The target is the ribonuclease P protein component from Candidatus Levybacteria bacterium RBG_16_35_6: MLAKKNRLPAKASTRHFLIKIDASFFILKVGENKEKESRFSFVVSKNLDKRATARNRIKRQFRRFIEENCYRIRPGFDFLFKVKNQAIGKKTQEIHKQLENVLKKEGLINEKNSS

The starting binder is a nanobody: QVQLVESGGGLVQPGGSLRLSCAASGFTFGDYWMNWYRQVPGQGLEWVTSILLAGSAFYADSVKGRFTVSRDNPKSTVSLQMNSLKPEDTGVYYCMADNVYYEDIKHWGQGTQVTVSS

Predicted structure:
């Protein structure tokens, strides 16, 4: 379960997104926040997939990546992930690899054991 | 050894345009977020824009829609296109490199003067 300090409230999620990154499994919006911690939200449209269990599973796959890697993600940002259809049915490893690569490209996540 | 050298400043009339450039050397450019700050007369140092490793950018509210930052990683340069300039944009513009792995490693340029006046 993602810690409360790292959850992006729905009403806060729309004000200051300055960056939009369009990846194959998701669209990522990033904005600065005034908090100490980075905050994360995951959106799966009801119209994206007719299988409710698939939508819930994919949201959990995304959330797990953040739970495991939050310690090395840059603090002070809000992250909104909008899941794309191409992520549905994918294995966790495929989703996590794209998440890491996208964040790494911009310098939003540090390498493991990097210092 | 480490250098950031700004250029492209000058005197321009309100509504005009300038393009600033910052040439980097002595460090691995691709490991740094690049930033523009300005020192406005009578005010402190003001953040203007940041550009991340792959080109995603943030802007201060006061410059959104008028300024565009870009980077050329192979040439180790960052540029700031400034359009629709106003007198309140007058100041010394500094390029700053911010290491993505070691947050306490920052490099600053010497600055370039931008003056917007009739």
């Amino acid at each position: 379960m993602l810690a409360k300090k790292n959850r992006l409230p729905a009403k806060a999620s729309t004000r200051h997104f300055l960056i939009k990154i369009d990846a194959s499994f998701f669209i990522l919006k990033v904005g600065e926040n005034k908090e100490k911690e980075s905050r994360f939200s995951f959106v799966v449209s009801k119209n994206l997939d007719k299988r409710a269990t698939a939508r819930n599973r994919i949201k959990r796959q995304f959330r797990r990546f953040i739970e495991e890697n939050c310690y090395r993600i840059r603090p002070g940002f809000d992250f909104l992930f909008k899941v794309k259809n191409q992520a549905i049915g994918k294995k966790t490893q495929e989703i996590h690899k794209q998440l890491e690569n996208v964040l790494k490209k911009e310098g939003l996540i540090n390498e493991k054991n990097s210092s | 050894q480490v250098q950031l050298v700004e250029s492209g400043g000058g005197l321009v009339q309100p509504g005009g345009s300038l393009r600033l450039s910052c040439a980097a050397s002595g460090f691995t450019f691709g490991d740094y977020w690049m930033n523009w700050y300005r020192q406005v007369p009578g005010q402190g140092l003001e953040w203007v824009t940041s550009i991340l490793l792959a080109g995603s950018a943030f802007y201060a509210d006061s410059v959104k829609g008028r300024f565009t930052v870009s980077r050329d990683n192979p040439k180790s340069t960052v540029s700031l296109q400034m359009n629709s300039l106003k007198p309140e944009d007058t100041g010394v513009y500094y390029c700053m490199a911010d290491n993505v792995y070691y947050e306490d490693i920052k490099h600053w340029g010497q600055g370039t003067q931008v003056t917007v006046s009739s």

Residues are numbered sequentially along each chain, without an antibody numbering scheme. The site includes the target's helical K105 and E106, strand residues L18, I19 and F77, and loop residues R74, G107 and L108. The nanobody meets it with W33 from CDR1, a CDR2 stretch running from L52 to F58, and V100 and E103 from CDR3. All structures and binding effects here are computed estimates, untested by experiment.

## Mutant 1: L53K

Binder L53 lies against target E106 and G107, sharing a backbone hydrogen bond with E106. Changing it to lysine is predicted to impair binding. The mutant cannot be placed reliably on the target. Lysine might seem a natural partner for glutamate, but leucine's compact, nonpolar shape probably matters more.

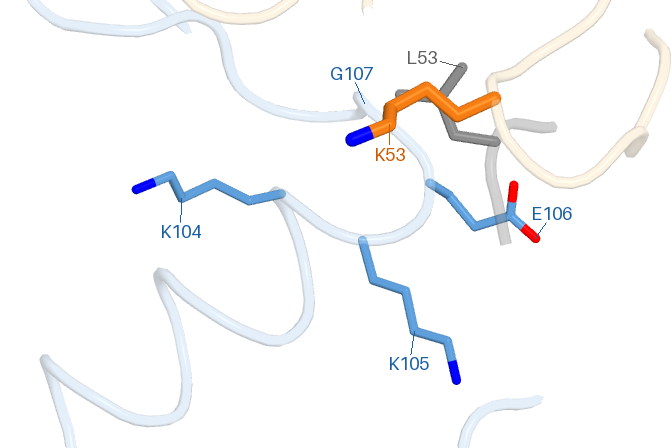
L53K near target E106 and G107, with the old side chain gray, the new one orange and target residues blue. The close-ups each come from a single predicted structure, whose polar contacts are dashed; the discussion ignores those that don't recur across predictions.

## Mutant 2: L53F

Phenylalanine replaces the same leucine beside target E106 and G107. L53F is expected to weaken binding. Again no dependable complex emerges, suggesting that hydrophobicity is insufficient and that a rigid ring fits poorly here.

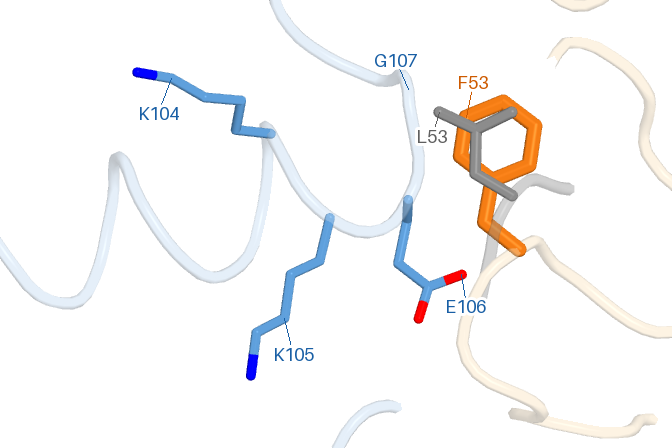
L53F beside target K104, K105, E106 and G107.

## Mutant 3: S56V

Binder S56 touches target I19 and hydrogen-bonds to E106. The prediction marks S56V as probably a worse binder. Its position on the target is uncertain. Valine could suit I19, but it lacks the hydroxyl that likely helps hold E106.

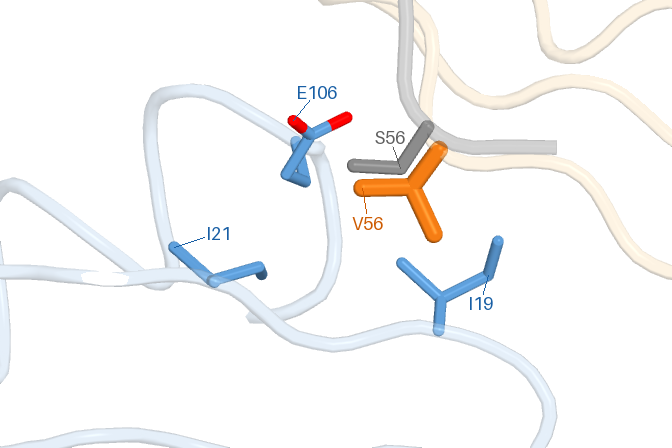
S56V with target I19, I21 and E106.

## Mutant 4: E103R

Binder E103 rests against target R74 and forms a salt bridge with it. The E103R substitution enhances predicted affinity and becomes the running best. The arginine only grazes target R72, I73, P75 and N110, while binder F58 gains contact with target V30. These contacts do not readily explain why giving up a salt bridge helps.

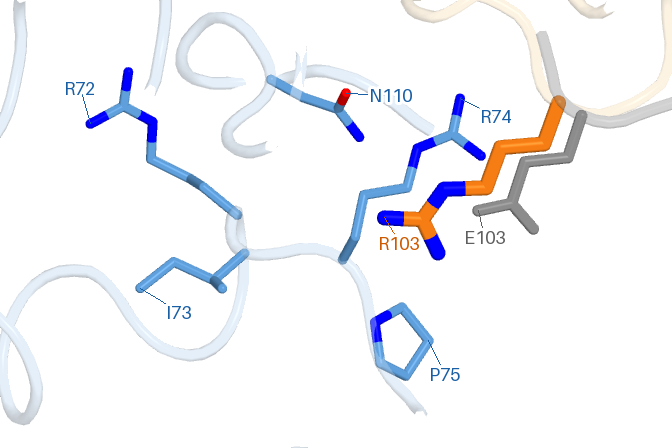
E103R among target R72, I73, R74, P75 and N110.

## Mutant 5: W33V

Binder W33 lies against target R74, F77, G107 and L108 and hydrogen-bonds to the E106 backbone. Predicted affinity after W33V stands far below that of the running best. No convincing binding arrangement remains. Valine can neither span the same surface nor donate a side-chain hydrogen bond, so the indole probably serves as an anchor.

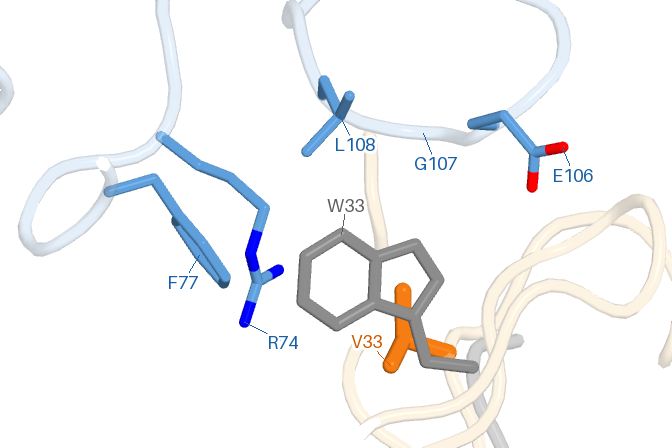
W33V facing target R74, F77, E106, G107 and L108.

## Mutant 6: V100R

Binder V100 sits against target G107. Changing it to arginine brings a large predicted impairment. The model cannot settle on a complex, perhaps because a long, positive side chain is awkward so near the target's backbone and R74.

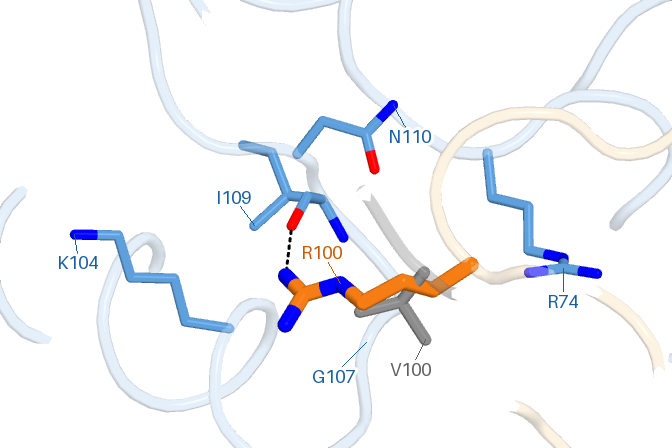
V100R near target R74, K104, G107 and N110.

## Mutant 7: L52K

Binder L52 contacts target E106 and L108. L52K is expected to weaken binding greatly. The mutant has no trustworthy placement. Lysine probably brings a charge into a partly nonpolar patch, at a cost that nearby E106 cannot repay.

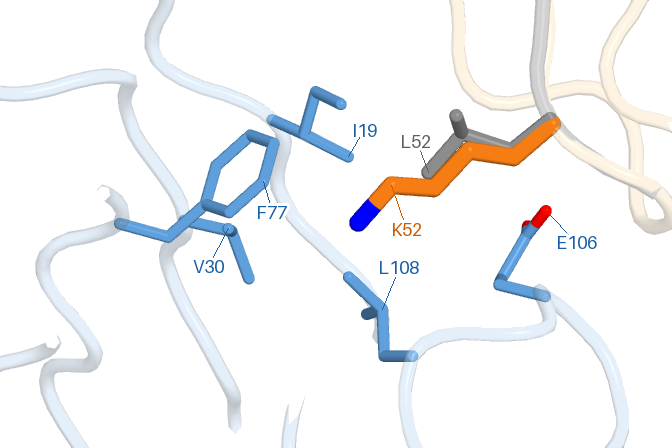
L52K laid onto the earlier design's pose, near target I19, F77, E106 and L108.

## Mutant 8: Y101L

Binder Y101 only brushes target N110 and E111. Y101L is modeled as probably a neutral change and is not kept. Leucine brushes the same pair, while binder R103 gains contact with target P75 and binder F58 loses target V30. The tyrosine ring apparently contributes little.

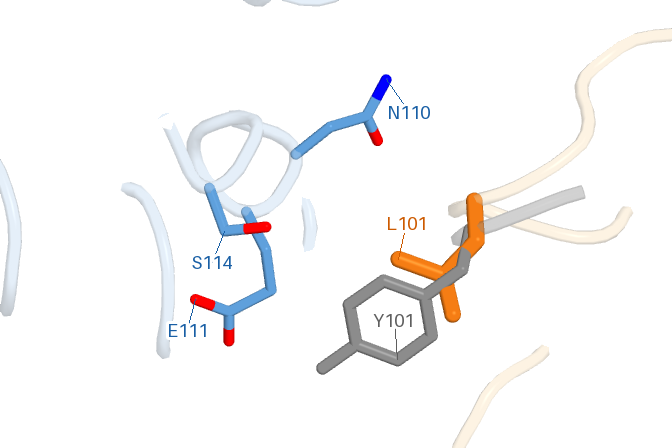
Y101L beside target N110, E111 and S114.

## Mutant 9: V100N

Asparagine replaces binder V100, which touches target G107. The substitution is roughly neutral for predicted affinity, so valine stays. N100 hydrogen-bonds to the target's G107 backbone and, through its own backbone, to R74. Binder Y101 settles against target N110, and binder F58 loses target V30. The new bonds may merely offset the cost of removing water from polar groups.

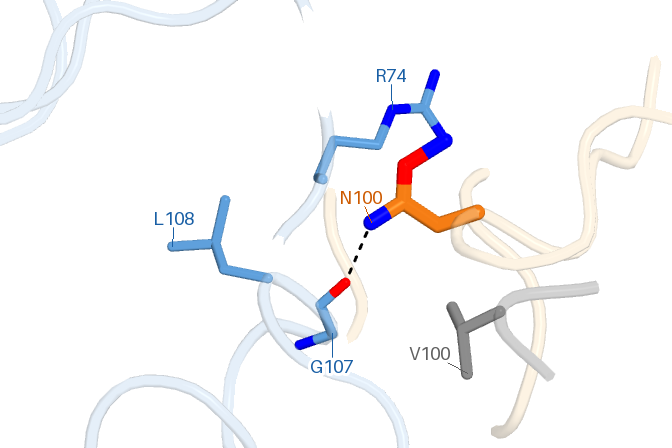
V100N with target R74, G107 and L108.

## Mutant 10: Y101Q

Glutamine replaces binder Y101, with its faint contacts to target N110 and E111. Predicted affinity after Y101Q stands far above that of the running best, and the mutation is carried forward. Q101 nestles against both residues and hydrogen-bonds to the E111 backbone, while binder R103 gains contact with target P75. A flexible amide seems to suit this polar loop, offering a bond that leucine's side chain cannot.

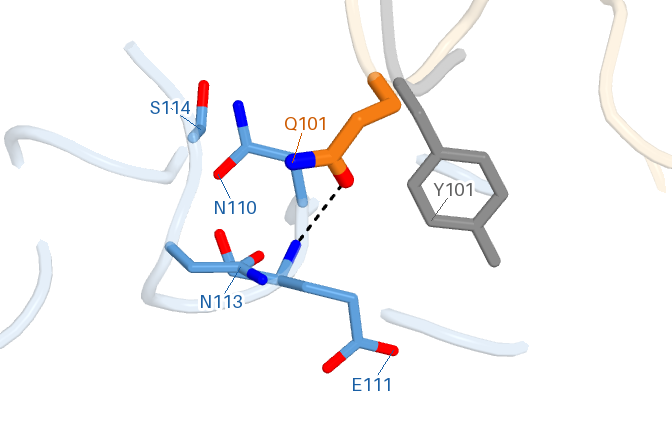
Y101Q alongside target N110, E111, N113 and S114.

## Mutant 11: V100Y

Binder V100, still against target G107, is changed to tyrosine. The computed result is impaired binding. Y100 reaches target I73, R74, P75 and N110, hydrogen-bonding to the I73 backbone and, through its own backbone, to N110. However, binder R103 loses its contacts with R74 and P75, and binder K106 moves away from R74. The ring probably gains its contacts by displacing a neighbor.

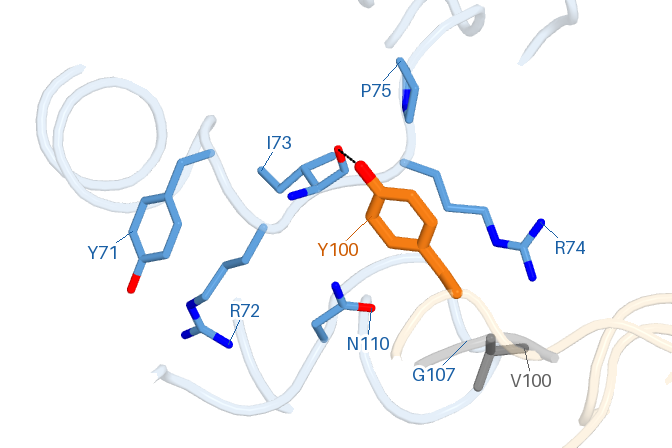
V100Y among target I73, R74, P75, G107 and N110.

## Mutant 12: Q101F

Binder Q101 contacts target N110 and E111 and bonds to the E111 backbone. Q101F is expected to weaken binding sharply. Phenylalanine retains only the E111 contact, without the hydrogen bond. Binder N99 gains a backbone hydrogen bond to target R74, but binder F58 loses target L18. This supports the inference that the amide matters at position 101.

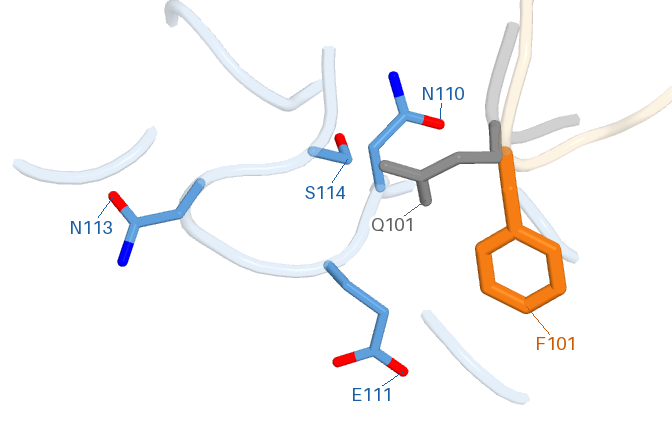
Q101F near target N110, E111, N113 and S114.

## Mutant 13: N99I

Binder N99 makes only glancing contact with target R74. The prediction marks N99I as probably a much worse binder. Isoleucine has no consistent target contact. Binder Q101 loses its bond to target E111, and binder R103 and K106 draw away from target R74. Asparagine may therefore help shape CDR3, positioning its neighbors.

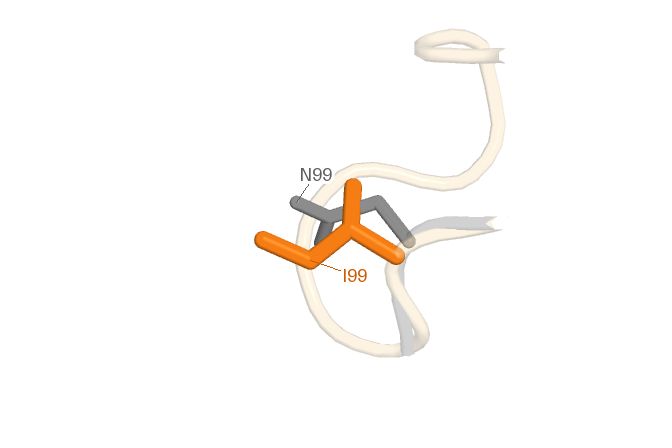
N99I, with no target residue close enough to be drawn.

## Mutant 14: D98E

Binder D98 forms a salt bridge with target R74. The D98E substitution leaves predicted affinity about the same and is not adopted. Glutamate preserves the bridge, and binder K106 is no longer near the like-charged R74. Either acid appears able to reach the arginine.

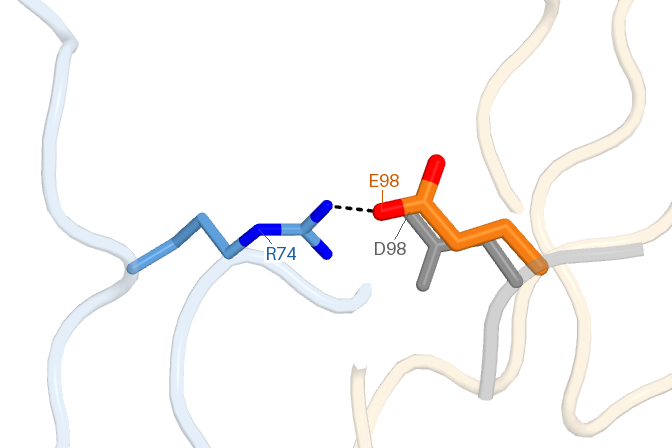
D98E facing target R74.

## Mutant 15: L53F

L53F returns, now alongside R103 and Q101. The leucine it replaces touches target E106 and G107 and hydrogen-bonds to E106 through its backbone. Predicted affinity stands far below that of the running best. The complex is again poorly defined, suggesting that the CDR3 mutations cannot compensate for a ring here.

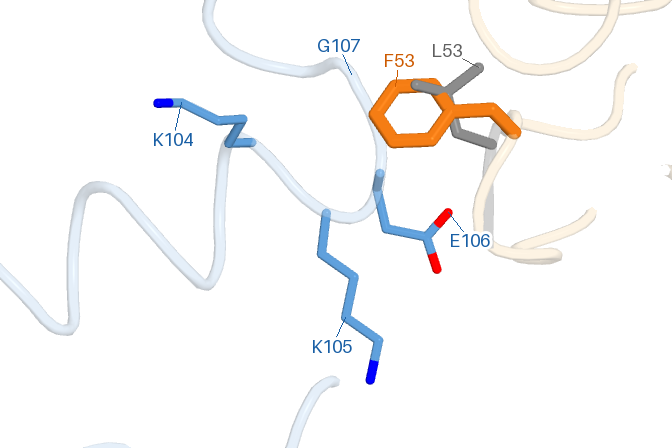
L53F laid onto the earlier design's pose, near target K105, E106 and G107.

## Mutant 16: F58L

Binder F58 rests on target L18, I19 and F77. Changing it to leucine is predicted to enhance binding, giving a new running best. L58 touches the same residues, so the contacts alone do not explain the gain. A smaller, more flexible side chain may fit this hydrophobic patch more comfortably.

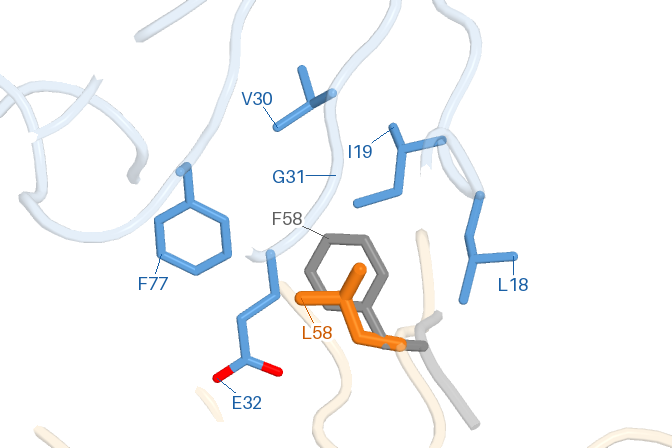
F58L against target L18, I19 and F77.

## Mutant 17: D98E

With L58 in place, glutamate again replaces binder D98, the salt-bridge partner of target R74. D98E is expected to leave binding essentially as is, and aspartate stays. The bridge persists and binder K106 moves away from R74, but binder R103 loses hydrogen bonds to the target's R72 and I73 backbone. Reduced repulsion and lost bonds may roughly cancel.

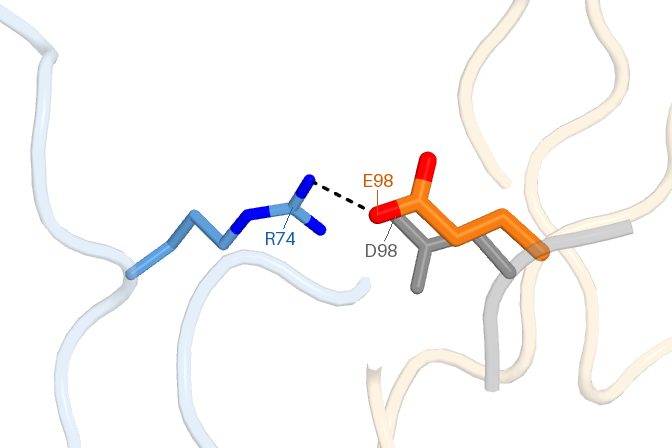
D98E beside target R74.

The best design overall is mutant 16, combining E103R, Y101Q and F58L. Its interface is modeled with confidence, and it is predicted to bind far better than the starting nanobody.

Its sequence is: QVQLVESGGGLVQPGGSLRLSCAASGFTFGDYWMNWYRQVPGQGLEWVTSILLAGSALYADSVKGRFTVSRDNPKSTVSLQMNSLKPEDTGVYYCMADNVQYRDIKHWGQGTQVTVSS

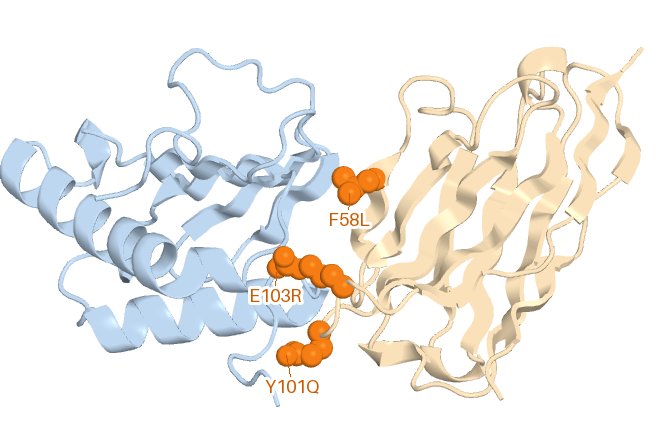
The final complex, with the target pale blue, the binder pale orange and side chains that differ from the start as orange spheres.

For this target, the predictions favor a binder that surrounds E106 and G107 with tryptophan at position 33, leucines at 52 and 53, and serine at 56. Leucine at 58 is preferred to phenylalanine on the target's L18, I19 and F77 patch.

In CDR3, they favor glutamine at 101, which in the final model bonds to the backbone of target E111 and N113, and arginine at 103, which bonds to the backbone of R72 and I73 despite the nearby charge of R74. Either acid at 98 can pair with R74. Asparagine is favored at 99, and a compact residue, valine or asparagine, at 100.

The predictions argue against lysine at 52 or 53, phenylalanine at 53 or 101, valine at 33 or 56, isoleucine at 99, and arginine or tyrosine at 100. Close fit and hydrogen bonds to the target's backbone appear to be better guides here than added bulk or simple charge matching.